Client: The target is an antibiotic biosynthesis monooxygenase from Actinomycetes.

Target sequence: MSLVVVATMVPKPEFRDDVIATLEDVIARVHAEDAGCEVYSLNEGPDRLVMIEKWASPEDLQAHSTSPAFQALTAALEGKMAQDMDVQILQPHPAGTPGQGQV

Starting antibody Fv, numbered sequentially along each chain: VH: QVQLVQSGAEVKKPGASVKVSCKASGYTFTDSLMHWVRQAPGQGLEWIGYIYAKDGKTYYNQKFKNRVTMTRDTSTSTAYMELSRLRSEDTAVYYCARLVPFGVNEDEAISIWGQGTTLTVSS VL: DIQMTQSPSSLSASVGDRVTITCKASQSVKVYGIDKLNWYQQKPGKAPKLLIYAASNLESGVPSRFSGSGSGTDFTLTISPVQAEDFATYYCQQQAQLPVTFGAGTKLELK

In silico complex, binder last:
Amino acid sequence: MSLVVVATMVPKPEFRDDVIATLEDVIARVHAEDAGCEVYSLNEGPDRLVMIEKWASPEDLQAHSTSPAFQALTAALEGKMAQDMDVQILQPHPAGTPGQGQV
Amino acid sequence: QVQLVQSGAEVKKPGASVKVSCKASGYTFTDSLMHWVRQAPGQGLEWIGYIYAKDGKTYYNQKFKNRVTMTRDTSTSTAYMELSRLRSEDTAVYYCARLVPFGVNEDEAISIWGQGTTLTVSS
Amino acid sequence: DIQMTQSPSSLSASVGDRVTITCKASQSVKVYGIDKLNWYQQKPGKAPKLLIYAASNLESGVPSRFSGSGSGTDFTLTISPVQAEDFATYYCQQQAQLPVTFGAGTKLELK
């Protein structure tokens, strides 16, 4: 059962570029190393950053969440957020075409 | 109907090895982290490690470093835990378990434990 | 490693009582906004049985007299009212970080 994660981060303005750089490094590692990662993408808004993720199974997300790379990410981001992260863990609801109607 | 069925009780001498099997049924085995947990007589629960059935990657509790090996056979949906250089304090019941993952439906079996395998290590 | 400190180590109760068991993590067990804290019941000779997952969610088939609360580092399992079949040992367990760790257990004895 696939999962979709939407994680919204609001970095302190002085740390925005730092947070982006940290996320870029983690993205490269996740794409290379994490089996079951189907989407792991950074998206920018004017005052926020949004990770959109897709995992082939809940166990894939569990393994990712306890990885050394993920633990290092959470440590590197500590103190750099203007507010608590908002995280939604969602089930896909496919509709329409496979390419357009799901993440 | 999800089940984890473990191999039978073992009696071993110090210095030997033991290999416990855990056969899974009723779910897609390759989508699981298979955990191993032990419980000494009258004691609490102690996590040994896991193997991810999908890719065979393992993580071991450092307490068991260099004494534990976890493997799996995807064709038989079976996980294995081998503990070497046994000592009397390894006497315990050994469980395989699927622990709670993220984001599952409430009506699914989200925590499943094997029946346990008793290991006795004595001279 | 995250230590799980469980209290009390044992308690006695009568049928109909309200009991609480606490579990304190040495650091937060929240990952992706989810408290990765579970509660198990174990009866002699049996494997542990999941009662509560993600701090407060009741597992299917578990009676509603069991409830979980708390967030971050401090968690509580409540049994109200206690029934005769609730004699058992209860464990908390975190899955936020490897190694997975359990509390030392709380033995509930019925008077």

Consultant: Every structure and outcome here comes from computer prediction, with no lab measurement behind it.

Client: With H: marking the binder's heavy chain and L: its light chain, would H:D31K/L:K36R strengthen binding?

Consultant: No, predicted binding weakens, so the starting design stays the parent, the best so far. In CDR-H1, H:K31 only grazes target S57 and E59, as the aspartate does. In CDR-L1, L:R36 keeps the lysine's hydrogen bond to target Q62, while H:L33 loses its packing there. These small differences don't reveal which change is responsible.

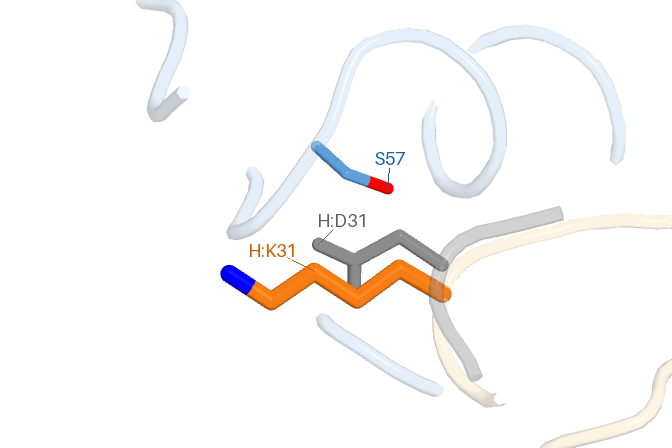
H:D31K near target S57, with the old side chain gray, the new one orange and the target blue. Each close-up shows one of several predicted models, with close polar atoms joined by dashes; the text follows the consensus of the predictions, so the two can differ.

Client: Does H:D31G/H:Y50P make the binder stickier?

Consultant: No, it is predicted to be far less sticky. In the parent, H:D31 and CDR-H2's H:Y50 only brush the target, the latter at A63 and T66. The variant has no reliable bound structure. Glycine loosens a backbone and proline constrains it, so distorted loops are a plausible cause.

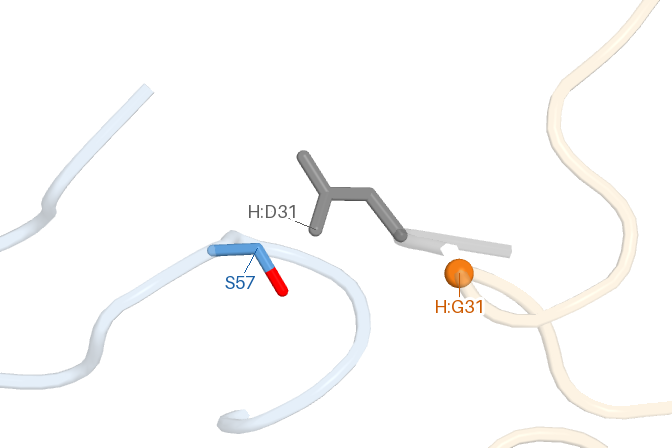
H:D31G beside target S57.

Client: I'm considering ordering L:L98K. Does it bind better or worse than the parent?

Consultant: Far worse, by prediction. L:L98 in CDR-L3 rests against target T66, and with lysine there the binder cannot be placed with confidence. Leucine probably suits the threonine's methyl group, whereas lysine brings a charge that is costly to bury.

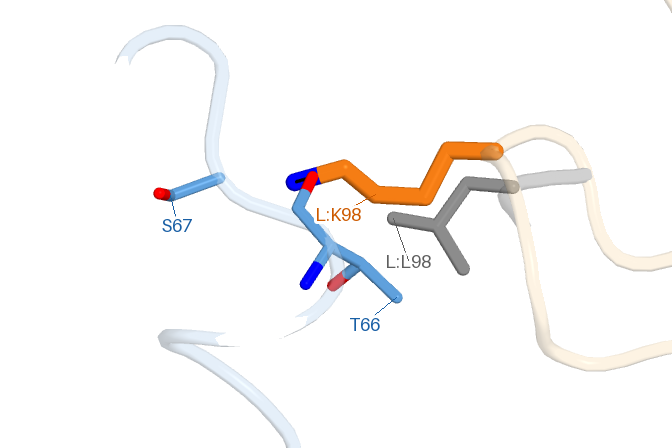
L:L98K with target T66 and S67.

Client: Explain whether H:V104W/L:Y32H gains or loses affinity.

Consultant: It loses a great deal of predicted affinity. H:V104 in CDR-H3 has no steady contact in the parent. L:Y32 in CDR-L1, however, lies against target V5, E53, L61, H64, S65, F70 and V87, and hydrogen-bonds to E53 and H64. The shorter histidine probably cannot fill that pocket, but there is no dependable pose to inspect, and the tryptophan may share the blame.

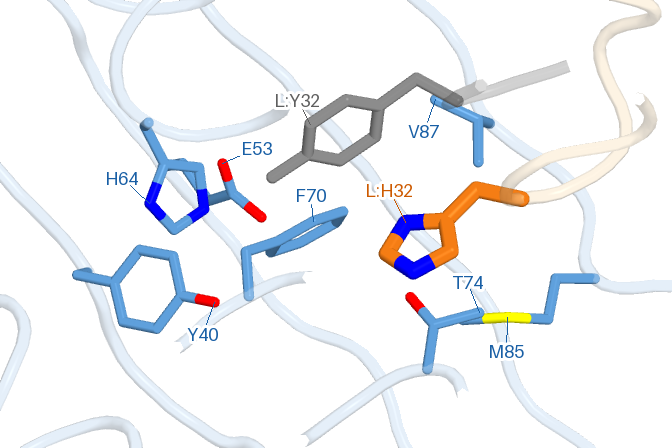
L:Y32H among target residues including E53, H64, F70 and V87.

Client: Where does L:Y32N/L:K36H land relative to the parent?

Consultant: Far below it, with no trustworthy predicted complex. This step replaces both the pocket-filling tyrosine and the lysine that bonds to target Q62. Asparagine lacks the ring and histidine the lysine's reach, so either could hurt.

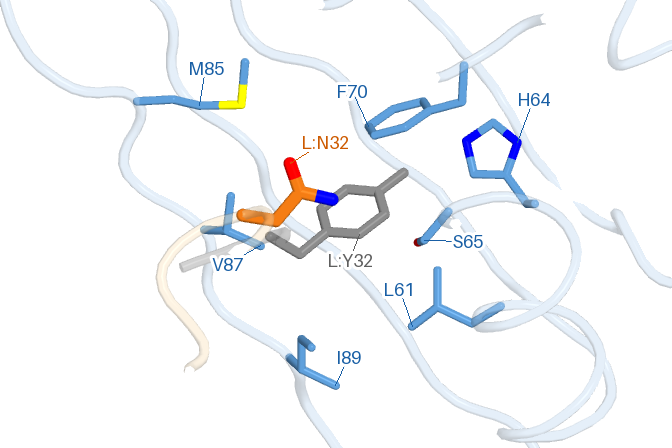
L:Y32N with target L61, H64, F70 and their neighbours.

Client: If the binder carried H:Y52I, would binding get stronger?

Consultant: Yes, it is predicted to strengthen, and this becomes the parent. The CDR-H2 tyrosine lies against target E59 and D60 and hydrogen-bonds to D60, while isoleucine leans on target A35 instead. New hydrogen bonds run from the backbones of H:D31, H:L33 and H:F102 to target S57, E59 and the P58 backbone, respectively. Packing is lost between H:L33 and target Q62, and between L:Y32 and target H64. The smaller side chain may let the heavy-chain loops settle closer to the target helix.

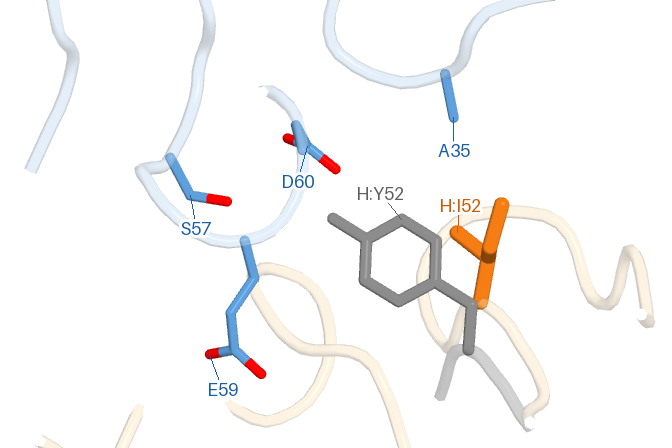
H:Y52I with target A35, S57, E59 and D60.

Client: Does H:E108H make it stickier?

Consultant: No, it is modelled as about equally sticky, and the parent stays. Neither residue at this CDR-H3 position holds a steady contact with the target in this step, which may be why removing the charge matters little.

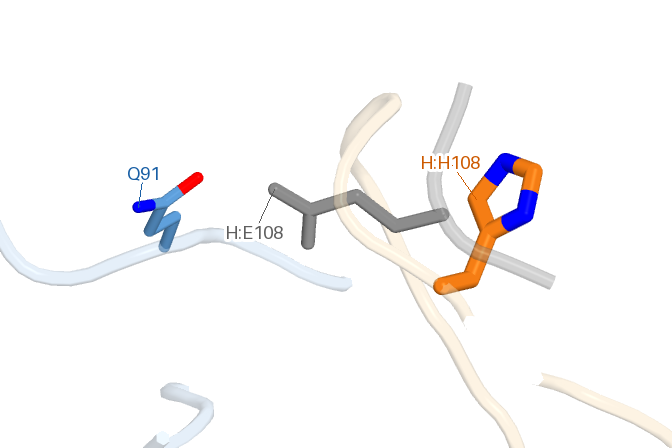
H:E108H near target Q91.

Client: If I order L:V31Q, should I expect better or worse binding?

Consultant: Neither, predicted binding is about the same, so valine stays. In CDR-L1 it touches target F70, whereas glutamine hydrogen-bonds to the side chain and backbone of target S65. Gains elsewhere include a bond from H:N105 to target Q91, but H:F102 loses its bond to target P58 and its packing on L61 and Q62. The trades seem to cancel.

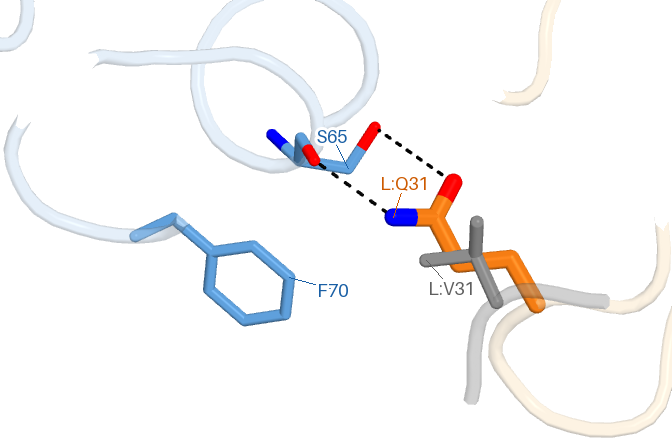
L:V31Q with target S65 and F70.

Client: Does L:L98Q gain or lose affinity against the parent?

Consultant: It loses predicted affinity. Glutamine keeps the packing on target T66 and even adds a hydrogen bond to it. But H:D31 lets go of target S57, and H:K54 loses its salt bridge to target D60. A polar residue here may shift the binder enough to cost more than the new bond is worth.

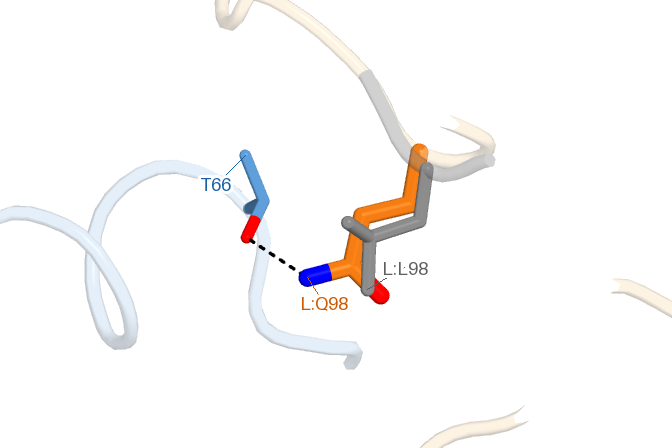
L:L98Q beside target T66.

Client: Where does L:K36L/L:L98V land?

Consultant: Below the parent in the prediction. L:L36 cannot make lysine's hydrogen bond and scarcely reaches target Q62, while L:V98 still meets target T66. Among other shifts, L:V31 leaves target F70, and H:D31 comes close to the like-charged target D60. The missing bond is a plausible cause, though this step doesn't separate the two changes.

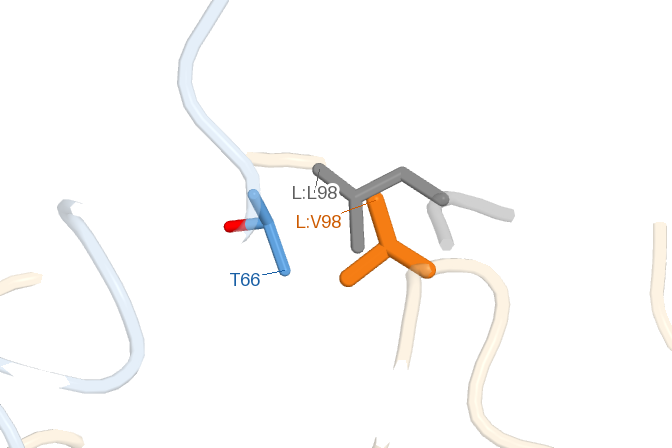
L:L98V beside target T66.

Client: Would binding get stronger with H:S32H/H:F102Q?

Consultant: No, it is predicted to weaken sharply, and no convincing pose emerges. H:S32 in CDR-H1 only skims target E59. H:F102 in CDR-H3 nestles against target L61, Q62, S65 and I89, with a backbone bond to P58. Glutamine probably covers that partly hydrophobic patch poorly, although the bulkier histidine could also interfere.

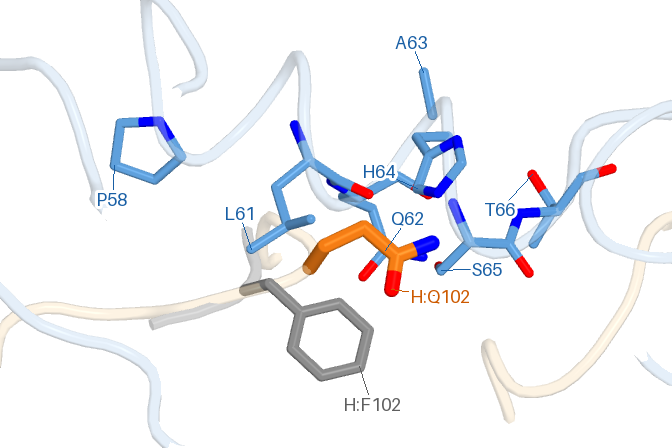
H:F102Q laid onto the parent's pose, with target residues including P58, L61, Q62 and S65.

Client: Is the binder stickier with H:L33F?

Consultant: No, it is predicted to be less sticky. Both residues at this CDR-H1 position touch target E59 and A63 and bond to E59 through the backbone. L:Y32 regains packing on target H64, but H:D31 loses target S57, and the salt bridge from H:K54 to target D60 breaks. The larger ring may nudge neighbouring residues away.

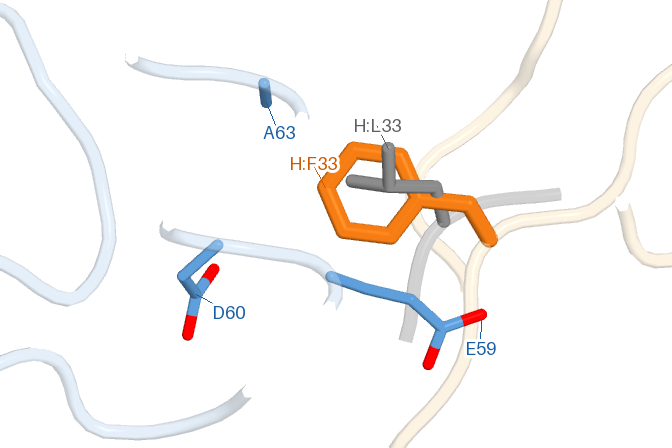
H:L33F with target E59, D60 and A63.

Client: I'm weighing an order of H:I52Y/L:A96G. Better or worse?

Consultant: Worse, as computed binding drops. Tyrosine trades target A35 for its old bond to D60, and the backbone bonds from H:D31 and H:F102 to target S57 and P58 disappear. In CDR-L3, L:A96 brushes target S65 and T66, and glycine only T66. The result fits the earlier preference for isoleucine over tyrosine, though glycine may contribute.

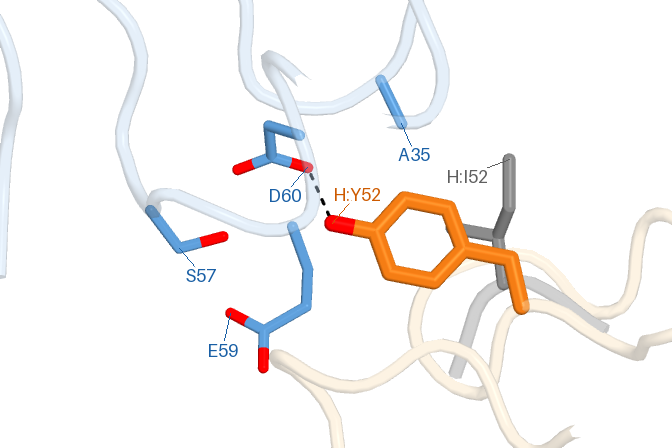
H:I52Y with target A35, S57, E59 and D60.

Client: Explain whether H:I52V/H:G103V gains or loses affinity.

Consultant: It gains predicted affinity and becomes the parent. H:V52 touches target A35 more lightly than isoleucine does. In CDR-H3, H:G103 grazes target L3 and I89, while valine has no steady contact. Elsewhere, H:N105 gains a hydrogen bond to target Q91 and L:Y32 packs against target H64 again, though H:F102 loses its bond to target P58. The changed residues' own contacts don't explain the gain. Valine might stiffen CDR-H3, but neither change can be credited alone.

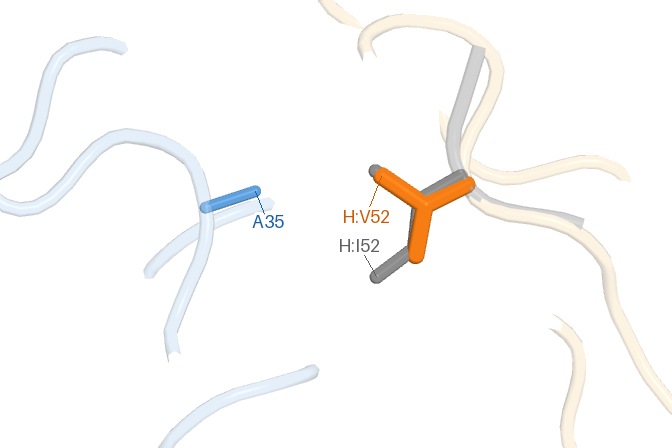
H:I52V beside target A35.

Client: Where does L:K36G land relative to this parent?

Consultant: Below it, by prediction. Glycine gives up the hydrogen bond to target Q62. Despite some new contacts, including a backbone bond from H:F102 to that glutamine, H:F102 slips off target I89, and H:V104 off target I89 and L90. This single change suggests that the lysine helps position the wider interface.

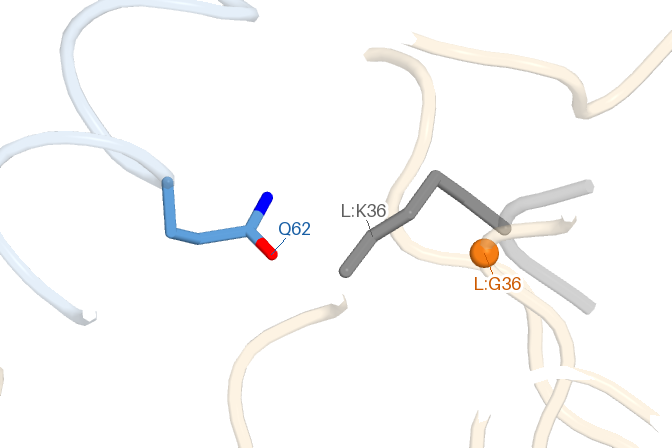
L:K36G near target Q62.

Client: If the binder carried L:Y32W, would binding get stronger?

Consultant: No, it is expected to weaken. Tryptophan still lies against target L61, S65, F70 and V87, but loses the packing on H64 and the hydrogen bonds to E53 and H64. The pocket appears to favor tyrosine's hydroxyl as well as its ring.

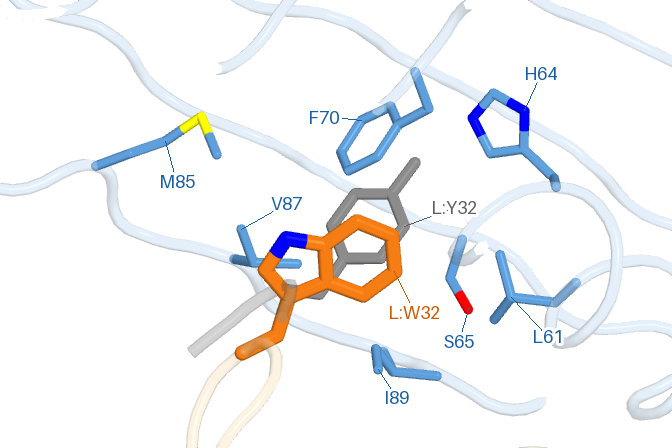
L:Y32W among target residues including L61, H64, S65, F70 and V87.

Client: Which design comes out best overall?

Consultant: The one carrying H:Y52V/H:G103V, which is predicted to bind better than the start and has a confidently modelled interface.

Final sequence: VH: QVQLVQSGAEVKKPGASVKVSCKASGYTFTDSLMHWVRQAPGQGLEWIGYIVAKDGKTYYNQKFKNRVTMTRDTSTSTAYMELSRLRSEDTAVYYCARLVPFVVNEDEAISIWGQGTTLTVSS VL: DIQMTQSPSSLSASVGDRVTITCKASQSVKVYGIDKLNWYQQKPGKAPKLLIYAASNLESGVPSRFSGSGSGTDFTLTISPVQAEDFATYYCQQQAQLPVTFGAGTKLELK

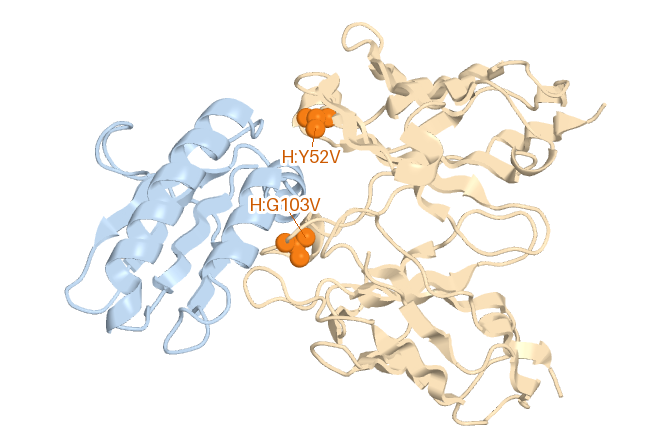
The whole final complex, with the target pale blue, the binder pale orange and the side chains of H:Y52V/H:G103V as orange spheres.

Client: What does this target want from a binder?

Consultant: The predictions favor a grip on the target helix around P58 to T66 and the hydrophobic surface beside it. On the light chain, that means L:Y32 filling the pocket and bonding to target E53 and H64, L:K36 reaching target Q62, and nonpolar L:L98 against target T66.

On the heavy chain, they favor a modest aliphatic side chain at H:52, either isoleucine or, together with H:V103, valine. They also prefer leucine to phenylalanine at H:33. Aromatic H:F102 over target L61 and I89 looks worth keeping, though the evidence comes from a paired change. H:K54 and H:R98 form modelled salt bridges with target D60 and E59, but no step varies them.

The predictions argue against replacing L:Y32, even with another aromatic, removing L:K36, putting lysine or glutamine at L:98, or combining glycine at H:31 with proline at H:50. They also give no assured reward for an added hydrogen bond, which can come at the expense of contacts elsewhere.